The target is the RRM domain of Multiple RNA-binding domain-containing protein 1 from Kluyveromyces lactis.

Target sequence: VSIFIKNLNFSTTSQQLTEKFKPFNGFVVAQVKTKPDPKQPGKTLSMGFGFAEFKTKEQANAVISAMEGTILDGHKLQLKLSHR

Starting nanobody, numbered sequentially along the chain: DVQLVESGGGLVQAGGSLGLSCAASGTISSFNERGWYRQAPGKQREMVATSVVDIPDDYADSAKGRFTISRDNAKNTVYLQMNSLKPEDTAVYYCNYKEFTPSSDDIQYWGQGTQVTVSS

Structure prediction before any mutation:
């Protein structure tokens, strides 16, 4: 079950997301989504959002309740269940 | 399977306008990036514009101020309005849908392309 994470500072890394979400029960993986930097071949830029995956919906909802609105790199996190 | 169908390409004079559309057939998750890319002969494919729900649209420097990406989520469609067209905008334009996944491998879908030709 995936959590969509919005309003990330462009400097926030997948490692930072992982460190923030890893302590929660059911954590699987976290990732900042990136795009190629058109001005620097071979480099990437953050898209300002990412995902964190948890084993159950209940675990994901608990994480959303605990982390919504918290500050990471000066930005208030916005979390929502990712719907397919 | 998801198939993307572009339309709206054609021949237009410099200074003119053209609207592209791309409809997806099949099921795609609501969290996706929709985008327009272009490739001129002898050049690499380049991003023109991309759109993600609740995230500001992104444009190549060459498109800013002239092109507008928009979307209709109910119709699974993405649009590119191109104004003040220049001959250097001549290219095959491709739409791309990218389904985001928690892994490093997003699922991508590409259209077959539509030719845009801008004459001087």
């Amino acid at each position: 079950v995936s959590i969509f994470i919005k309003n990330l500072n462009f400097s926030t890394t997948s490692q930072q997301l992982t460190e923030k979400f890893k302590p929660f029960n059911g954590f699987v993986v976290a990732q900042v989504k990136t795009k190629p930097d058109p001005k620097q071949p071979g480099k990437t830029l953050s898209m300002g959002f990412g995902f964190a995956e948890f084993k159950t919906k209940e675990q994901a909802n608990a994480v959303i309740s605990a982390m919504e609105g918290t500050i990471l790199d000066g930005h208030k996190l916005q979390l929502k269940l990712s719907h397919r | 399977d998801v198939q993307l169908v572009e339309s709206g390409g054609g021949l237009v004079q410099a200074g003119g306008s053209l609207g592209l559309s791309c409809a997806a057939s099949g099921t795609i998750s609501s969290f996706n990036e929709r985008g327009w890319y272009r490739q001129a002969p002898g050049k690499q494919r380049e991003m023109v514009a991309t759109s993600v729900v609740d995230i500001p649209d992104d444009y190549a420097d060459s498109a800013k101020g002239r092109f507008t990406i928009s979307r209709d989520n109910a119709k699974n469609t993405v649009y590119l309005q191109m104004n003040s067209l220049k001959p250097e905008d001549t290219a095959v334009y491709y739409c791309n849908y990218k389904e985001f996944t928690p892994s490093s491998d997003d699922i991508q879908y590409w259209g077959q392309g539509t030719q845009v030709t801008v004459s001087s």

All complexes here are models, and every binding outcome is a prediction from them, not a measurement.

## Candidate 1

The edits are F31->I in CDR1 and T101->L, S103->G and S104->R in CDR3. F31 rests on target F4 and S82, T101 and S103 make backbone hydrogen bonds to target K33, and S104 grazes target Q31.

Computed binding goes up sharply, and this candidate becomes the reference. I31 adds target F51 to its contacts, L101 and R104 only brush target Q31, and the backbone bond of G103 shifts to target Q31. Isoleucine may fit the aromatic patch better, but no edit can be credited alone.

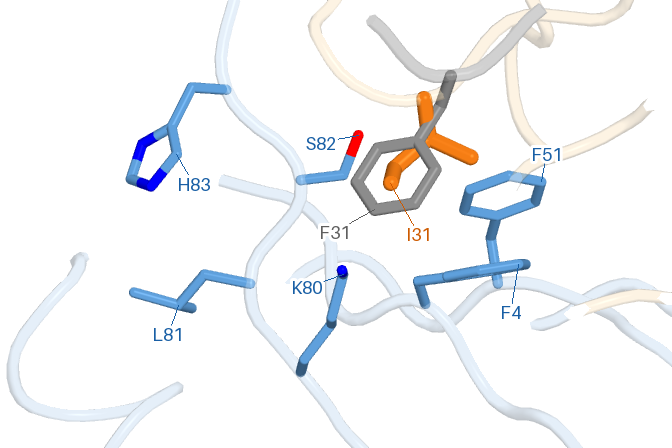
F31->I near target F4, F51 and S82, with the old side chain gray, the new one orange and target residues blue. These views use one predicted model apiece and draw its polar contacts as dashes; the text follows the consensus of the predictions, so the two can differ.

## Candidate 2

D58->T replaces a CDR2 salt bridge partner of target K35, and G103->N alters the residue bonded to target Q31.

The candidate scores far below the reference, with no reliable binding mode. Lost charge pairing or crowding at binder position 103 could be responsible.

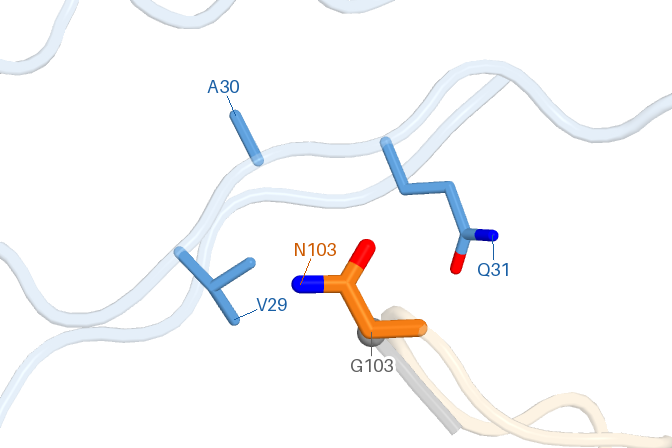
G103->N near target V29, A30 and Q31.

## Candidate 3

I55->F enlarges a CDR2 residue lying against target F4, K6 and F49. D106->E lengthens the CDR3 acid paired with target K33.

The pair is predicted to destabilize the complex severely, and the placement becomes uncertain. Both edits preserve chemical character, which suggests that size or shape matters.

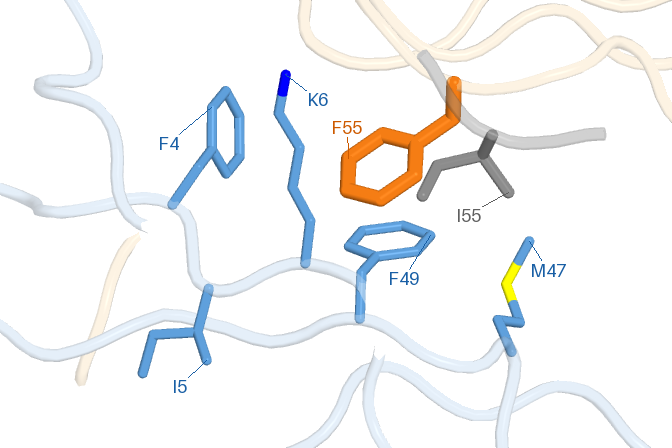
I55->F near target F4, K6 and F49.

## Candidate 4

S29->G trims a CDR1 residue at the edge of target H83 and R84, while D58->V removes the acid facing target K35.

Computed binding drops steeply, and no dependable arrangement emerges. As in candidate 2, losing the salt bridge is a plausible cause.

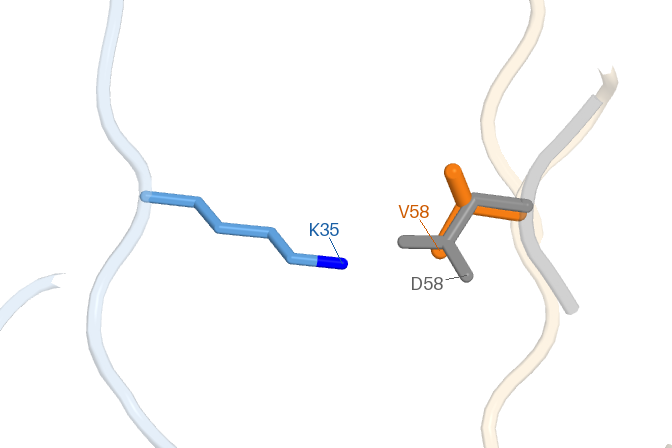
D58->V near target K35.

## Candidate 5

V53->L changes a CDR2 residue that skims target F4. F100->A removes the ring that meets target K33, F49 and F51.

This candidate is far inferior by the score and cannot be placed with confidence. Alanine probably leaves a gap over the target's aromatic surface.

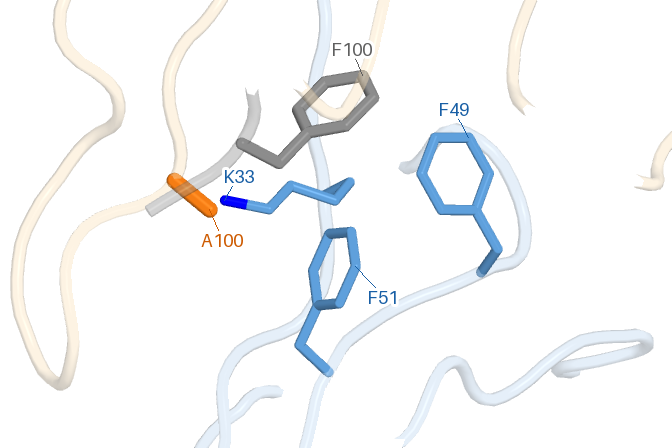
F100->A near target K33, F49 and F51.

## Candidate 6

The edits are S30->D and P102->V. S30 contacts target H83 and hydrogen-bonds to its backbone, while P102 lies on target F51.

Together they are predicted to stabilize the complex, and both enter the reference. D30 keeps those interactions and adds contact and a hydrogen bond with target S82. V102 covers target V29 and A30 as well as F51. Either the extra polar bond or the wider hydrophobic contact could explain the gain.

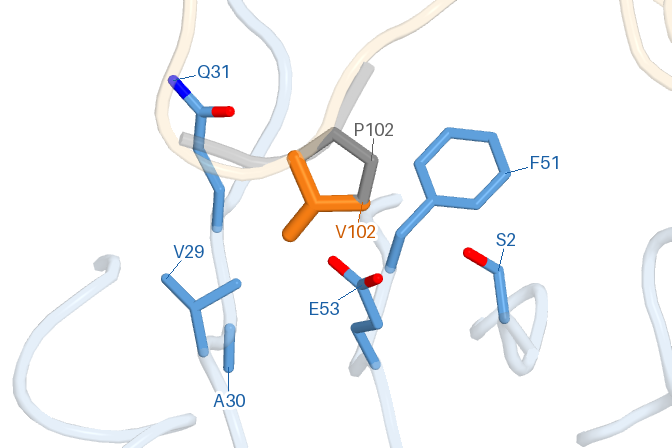
P102->V near target V29, A30 and F51.

## Candidate 7

D30->L replaces the hydrogen-bonding partner of target S82 and H83. V52->D puts a charge in CDR2 where valine meets target F49.

Computed binding falls heavily, with no trustworthy model of the complex. Leucine cannot form side-chain hydrogen bonds and aspartate is costly to bury, so both edits are suspect.

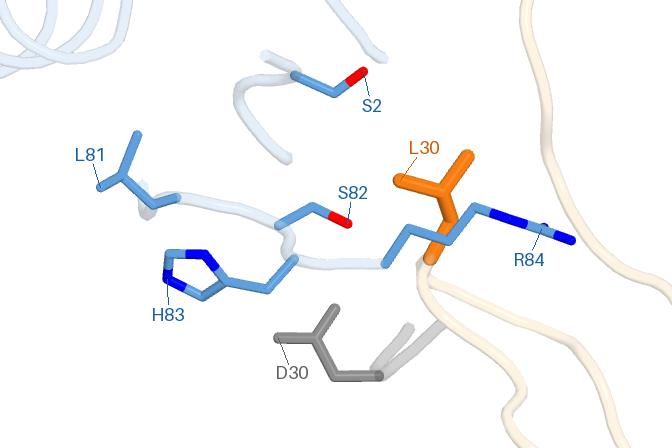
D30->L, overlaid on the earlier design's pose, near target S82 and H83.

## Candidate 8

F100->Y adds a hydroxyl to the ring against target K33, F49 and F51. G103->K adds a long basic chain beside target Q31.

The result scores below the reference. Y100 retains its partners, and K103 keeps the backbone bond while leaning on target V29 and Q31. The contacts do not explain the decline.

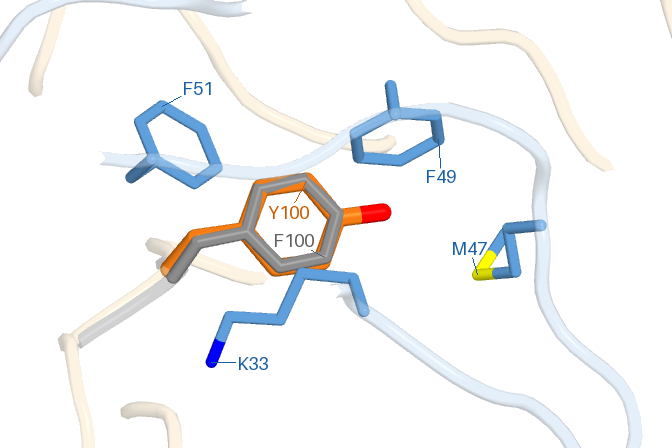
F100->Y near target K33, F49 and F51.

## Candidate 9

I55->F, at target F4, K6 and F49, now comes with L101->E. In the current reference, L101 makes a backbone hydrogen bond to target K33.

The edits are predicted to destabilize the complex greatly. F55 keeps the same neighbors, and E101 retains its bond and pairs with target R84. However, binder I31 loses target S82, and binder D54 loses its packing against target K6 and its salt bridge to K80. The larger ring may displace CDR2.

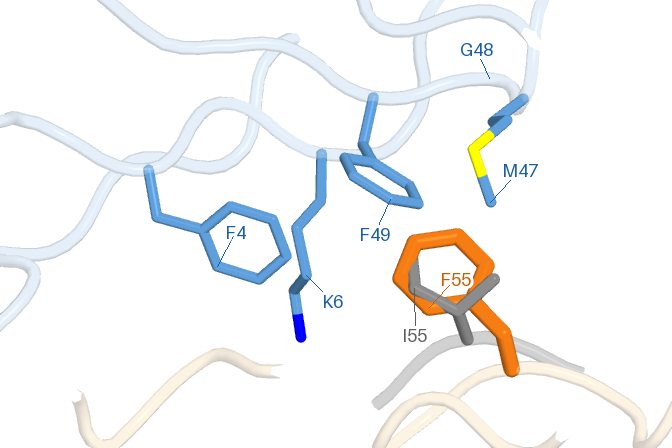
I55->F near target F4, K6 and F49.

## Candidate 10

R34->M in CDR1 and D57->N in CDR2 neutralize two residues with no persistent target contact.

The candidate is superior by the score and becomes the reference. Neither new residue engages the target, while binder I31 loses target S82 and binder D54 loses its salt bridge to target K6. Any benefit is probably indirect, perhaps through loop conformation.

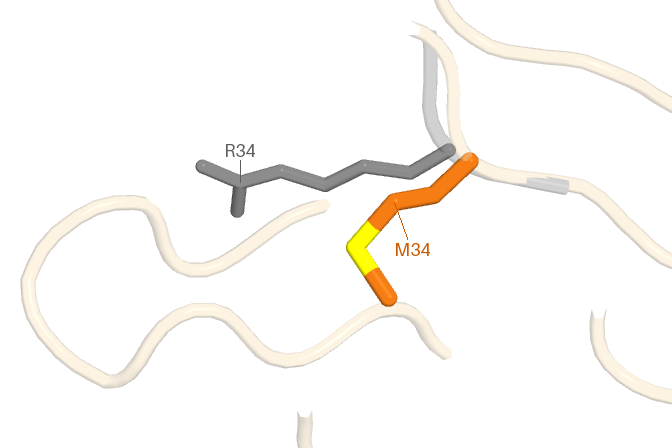
R34->M, with no target residue close enough to be drawn.

## Candidate 11

E33->L changes a CDR1 residue that grazes target M47, and D105->T a CDR3 residue with no lasting contact.

Computed binding is essentially unchanged, so the reference stays. L33 and T105 remain peripheral, and binder D54 regains its salt bridge to target K6. Neither original acid appears essential.

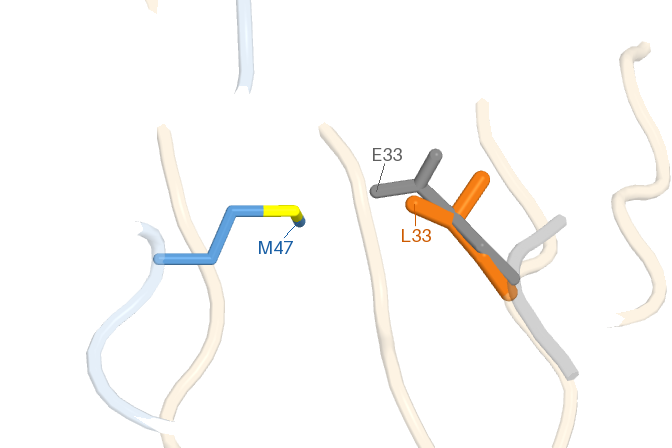
E33->L near target M47.

## Candidate 12

I55->Y and V102->Y put large rings where aliphatic residues meet target F4, K6 and F49, and target V29, A30 and F51, respectively.

The candidate scores far below the reference and has no well-defined pose. Overcrowding at either site is a likely reason.

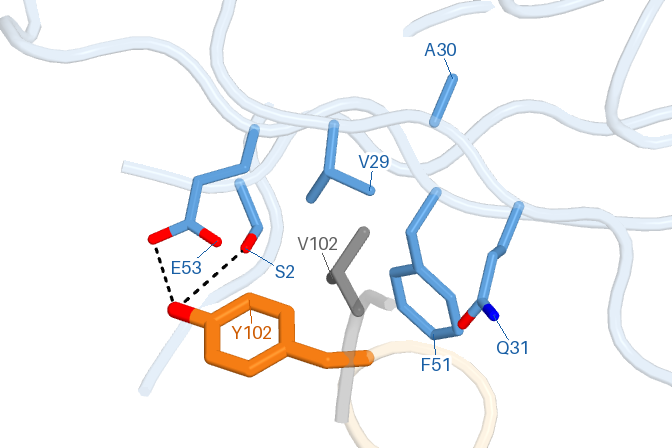
V102->Y near target V29, A30 and F51.

## Candidate 13

The edits are S29->N, I31->L, E99->L and G103->A. S29 brushes target H83, I31 lies on target F4 and F51, E99 has no stable partner, and G103 bonds to target Q31.

Computed binding goes down markedly. N29 grazes target R84, L99 stays unengaged, and L31 and A103 keep their contacts while adding target S82 and V29, respectively. The contacts offer no explanation, though the loop may need glycine's backbone freedom.

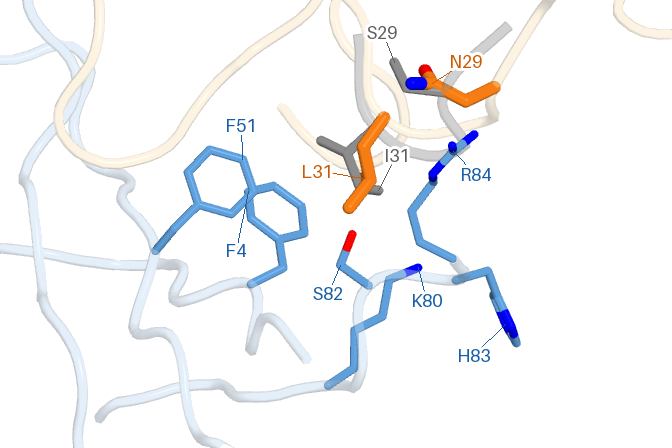
I31->L and S29->N near target F4, F51, H83 and R84.

## Candidate 14

This candidate combines D30->E, V53->I, D54->G and E99->D. D30 bonds to target S82 and H83, V53 skims target F4, D54 contacts target K6 and pairs with K80, and E99 is unengaged.

It is inferior by the score. E30 trades target S82 for a salt bridge to K80, and D99 pairs with target R84. I53 and G54 make only marginal contact. The new charge pairs apparently fail to offset what D30 and D54 supplied.

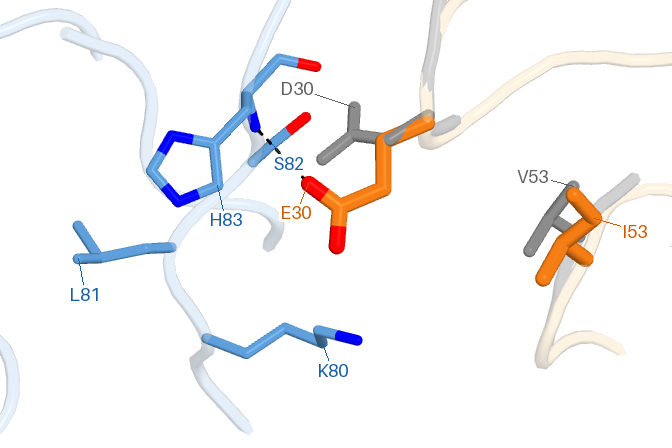
D30->E and V53->I, with target K80, S82 and H83.

## Candidate 15

I55->L moves the branch point of the residue on target F4, K6 and F49. L101->Y enlarges the residue whose backbone binds target K33.

Computed binding goes down. Both positions keep their contacts, Y101 reaches target R84, and binder D54 and V102 gain interactions. The loss is not evident from the contacts, but isoleucine's shape may matter.

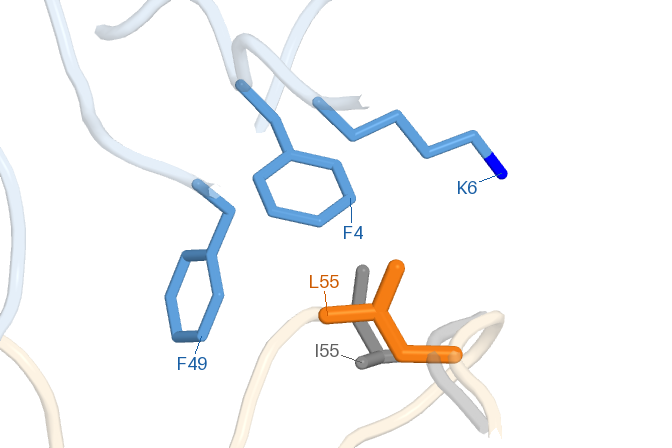
I55->L near target F4, K6 and F49.

## Candidate 16

S29->I and E99->I make two peripheral residues hydrophobic. S29 just reaches target H83, and E99 has no regular partner.

The candidate scores level with the reference and is not adopted. I29 and I99 only brush target H83 and R84, respectively. Binder D30 loses target S82 while binder I31 gains it and D54 pairs with target K6, changes that may cancel.

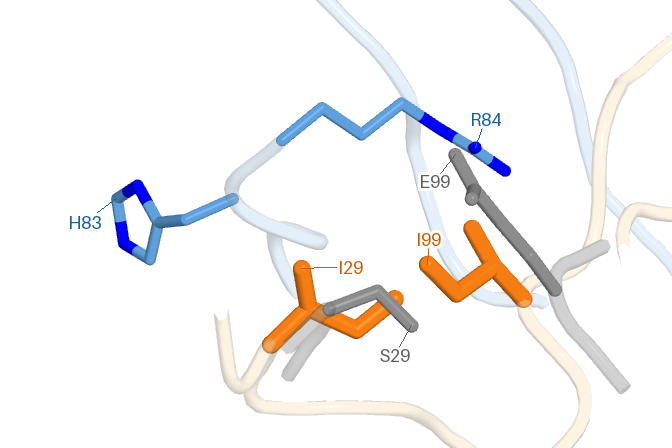
S29->I and E99->I near target H83 and R84.

## Candidate 17

S29->D and V53->A change residues in light contact with target H83 and F4, respectively.

The pair is predicted to destabilize the complex. Both new residues sit more firmly against those partners, but binder D30 loses its hydrogen bonds to target S82 and the H83 backbone. Adjacent aspartates may repel each other and disturb CDR1.

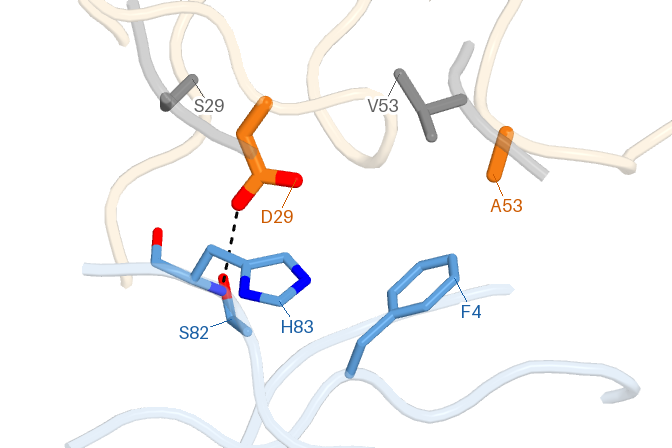
S29->D and V53->A near target F4, S82 and H83.

## Candidate 18

I55->D and G103->E introduce acids, the first at target F4, K6 and F49 and the second beside target Q31.

This candidate scores far below the reference. D55 retains only target F49. E103 keeps its backbone bond and touches target V29, while binder V102 shifts from target A30 to Q31. Lost hydrophobic cover at binder position 55 probably contributes.

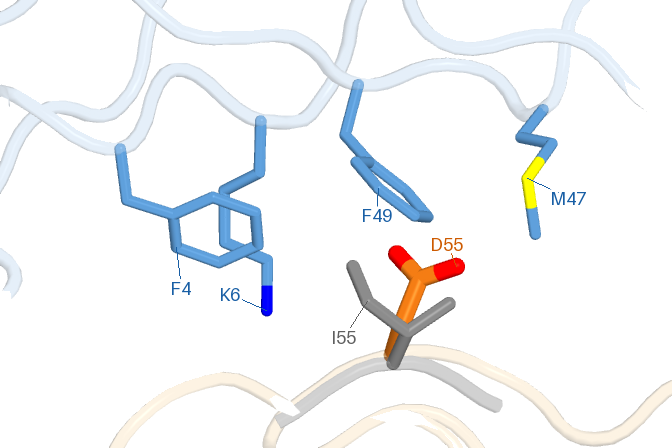
I55->D near target F4, K6 and F49.

## Candidate 19

V52->L enlarges the residue on target F49, and D58->Q neutralizes the partner of target K35.

Computed binding goes down substantially. L52 still meets target F49, but Q58 only grazes target K35. The missing salt bridge is the likelier cause, since every candidate lacking D58 fares poorly, although each carries a second edit.

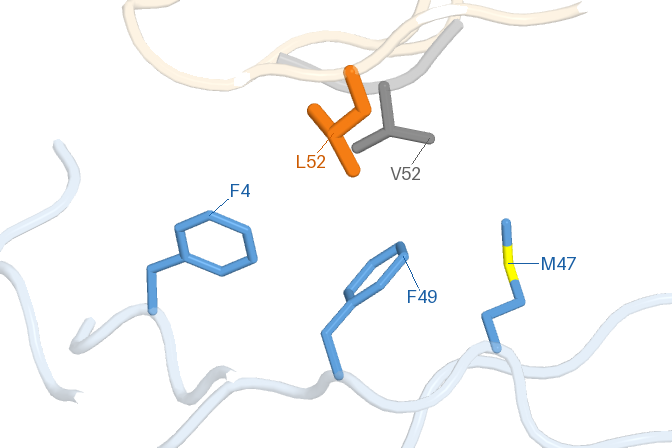
V52->L near target F4, M47 and F49.

## What the predictions favor

Candidate 10 is the best design, scoring far above the start with a confidently modeled interface. It carries S30->D, F31->I, R34->M, D57->N, T101->L, P102->V, S103->G and S104->R.

Final sequence: DVQLVESGGGLVQAGGSLGLSCAASGTISDINEMGWYRQAPGKQREMVATSVVDIPNDYADSAKGRFTISRDNAKNTVYLQMNSLKPEDTAVYYCNYKEFLVGRDDIQYWGQGTQVTVSS

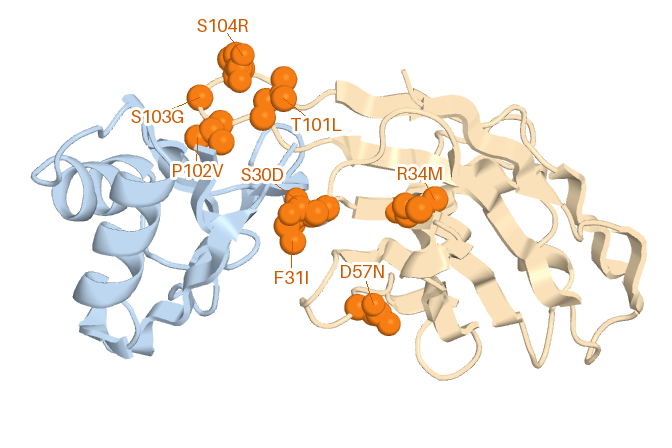
The final complex, with the target pale blue, the binder pale orange and side chains that differ from the start as orange spheres.

The predictions favor hydrophobic cover of target F4, F49 and F51, supplied by compact aliphatic residues at binder I31, V52, I55 and V102 and an aromatic ring at F100. Around this patch, binder D54, D58 and D106 pair with target K80, K35 and K33, respectively, and binder D30 hydrogen-bonds to target S82 and H83. The backbones of binder L101 and G103 bind target K33 and Q31.

Because edits come in groups, preferences at single positions remain inferences. On the binder, the predictions argue against rings at 55 or 102, acids at 52 or 55, shrinking F100, neutralizing D58 and replacing G103.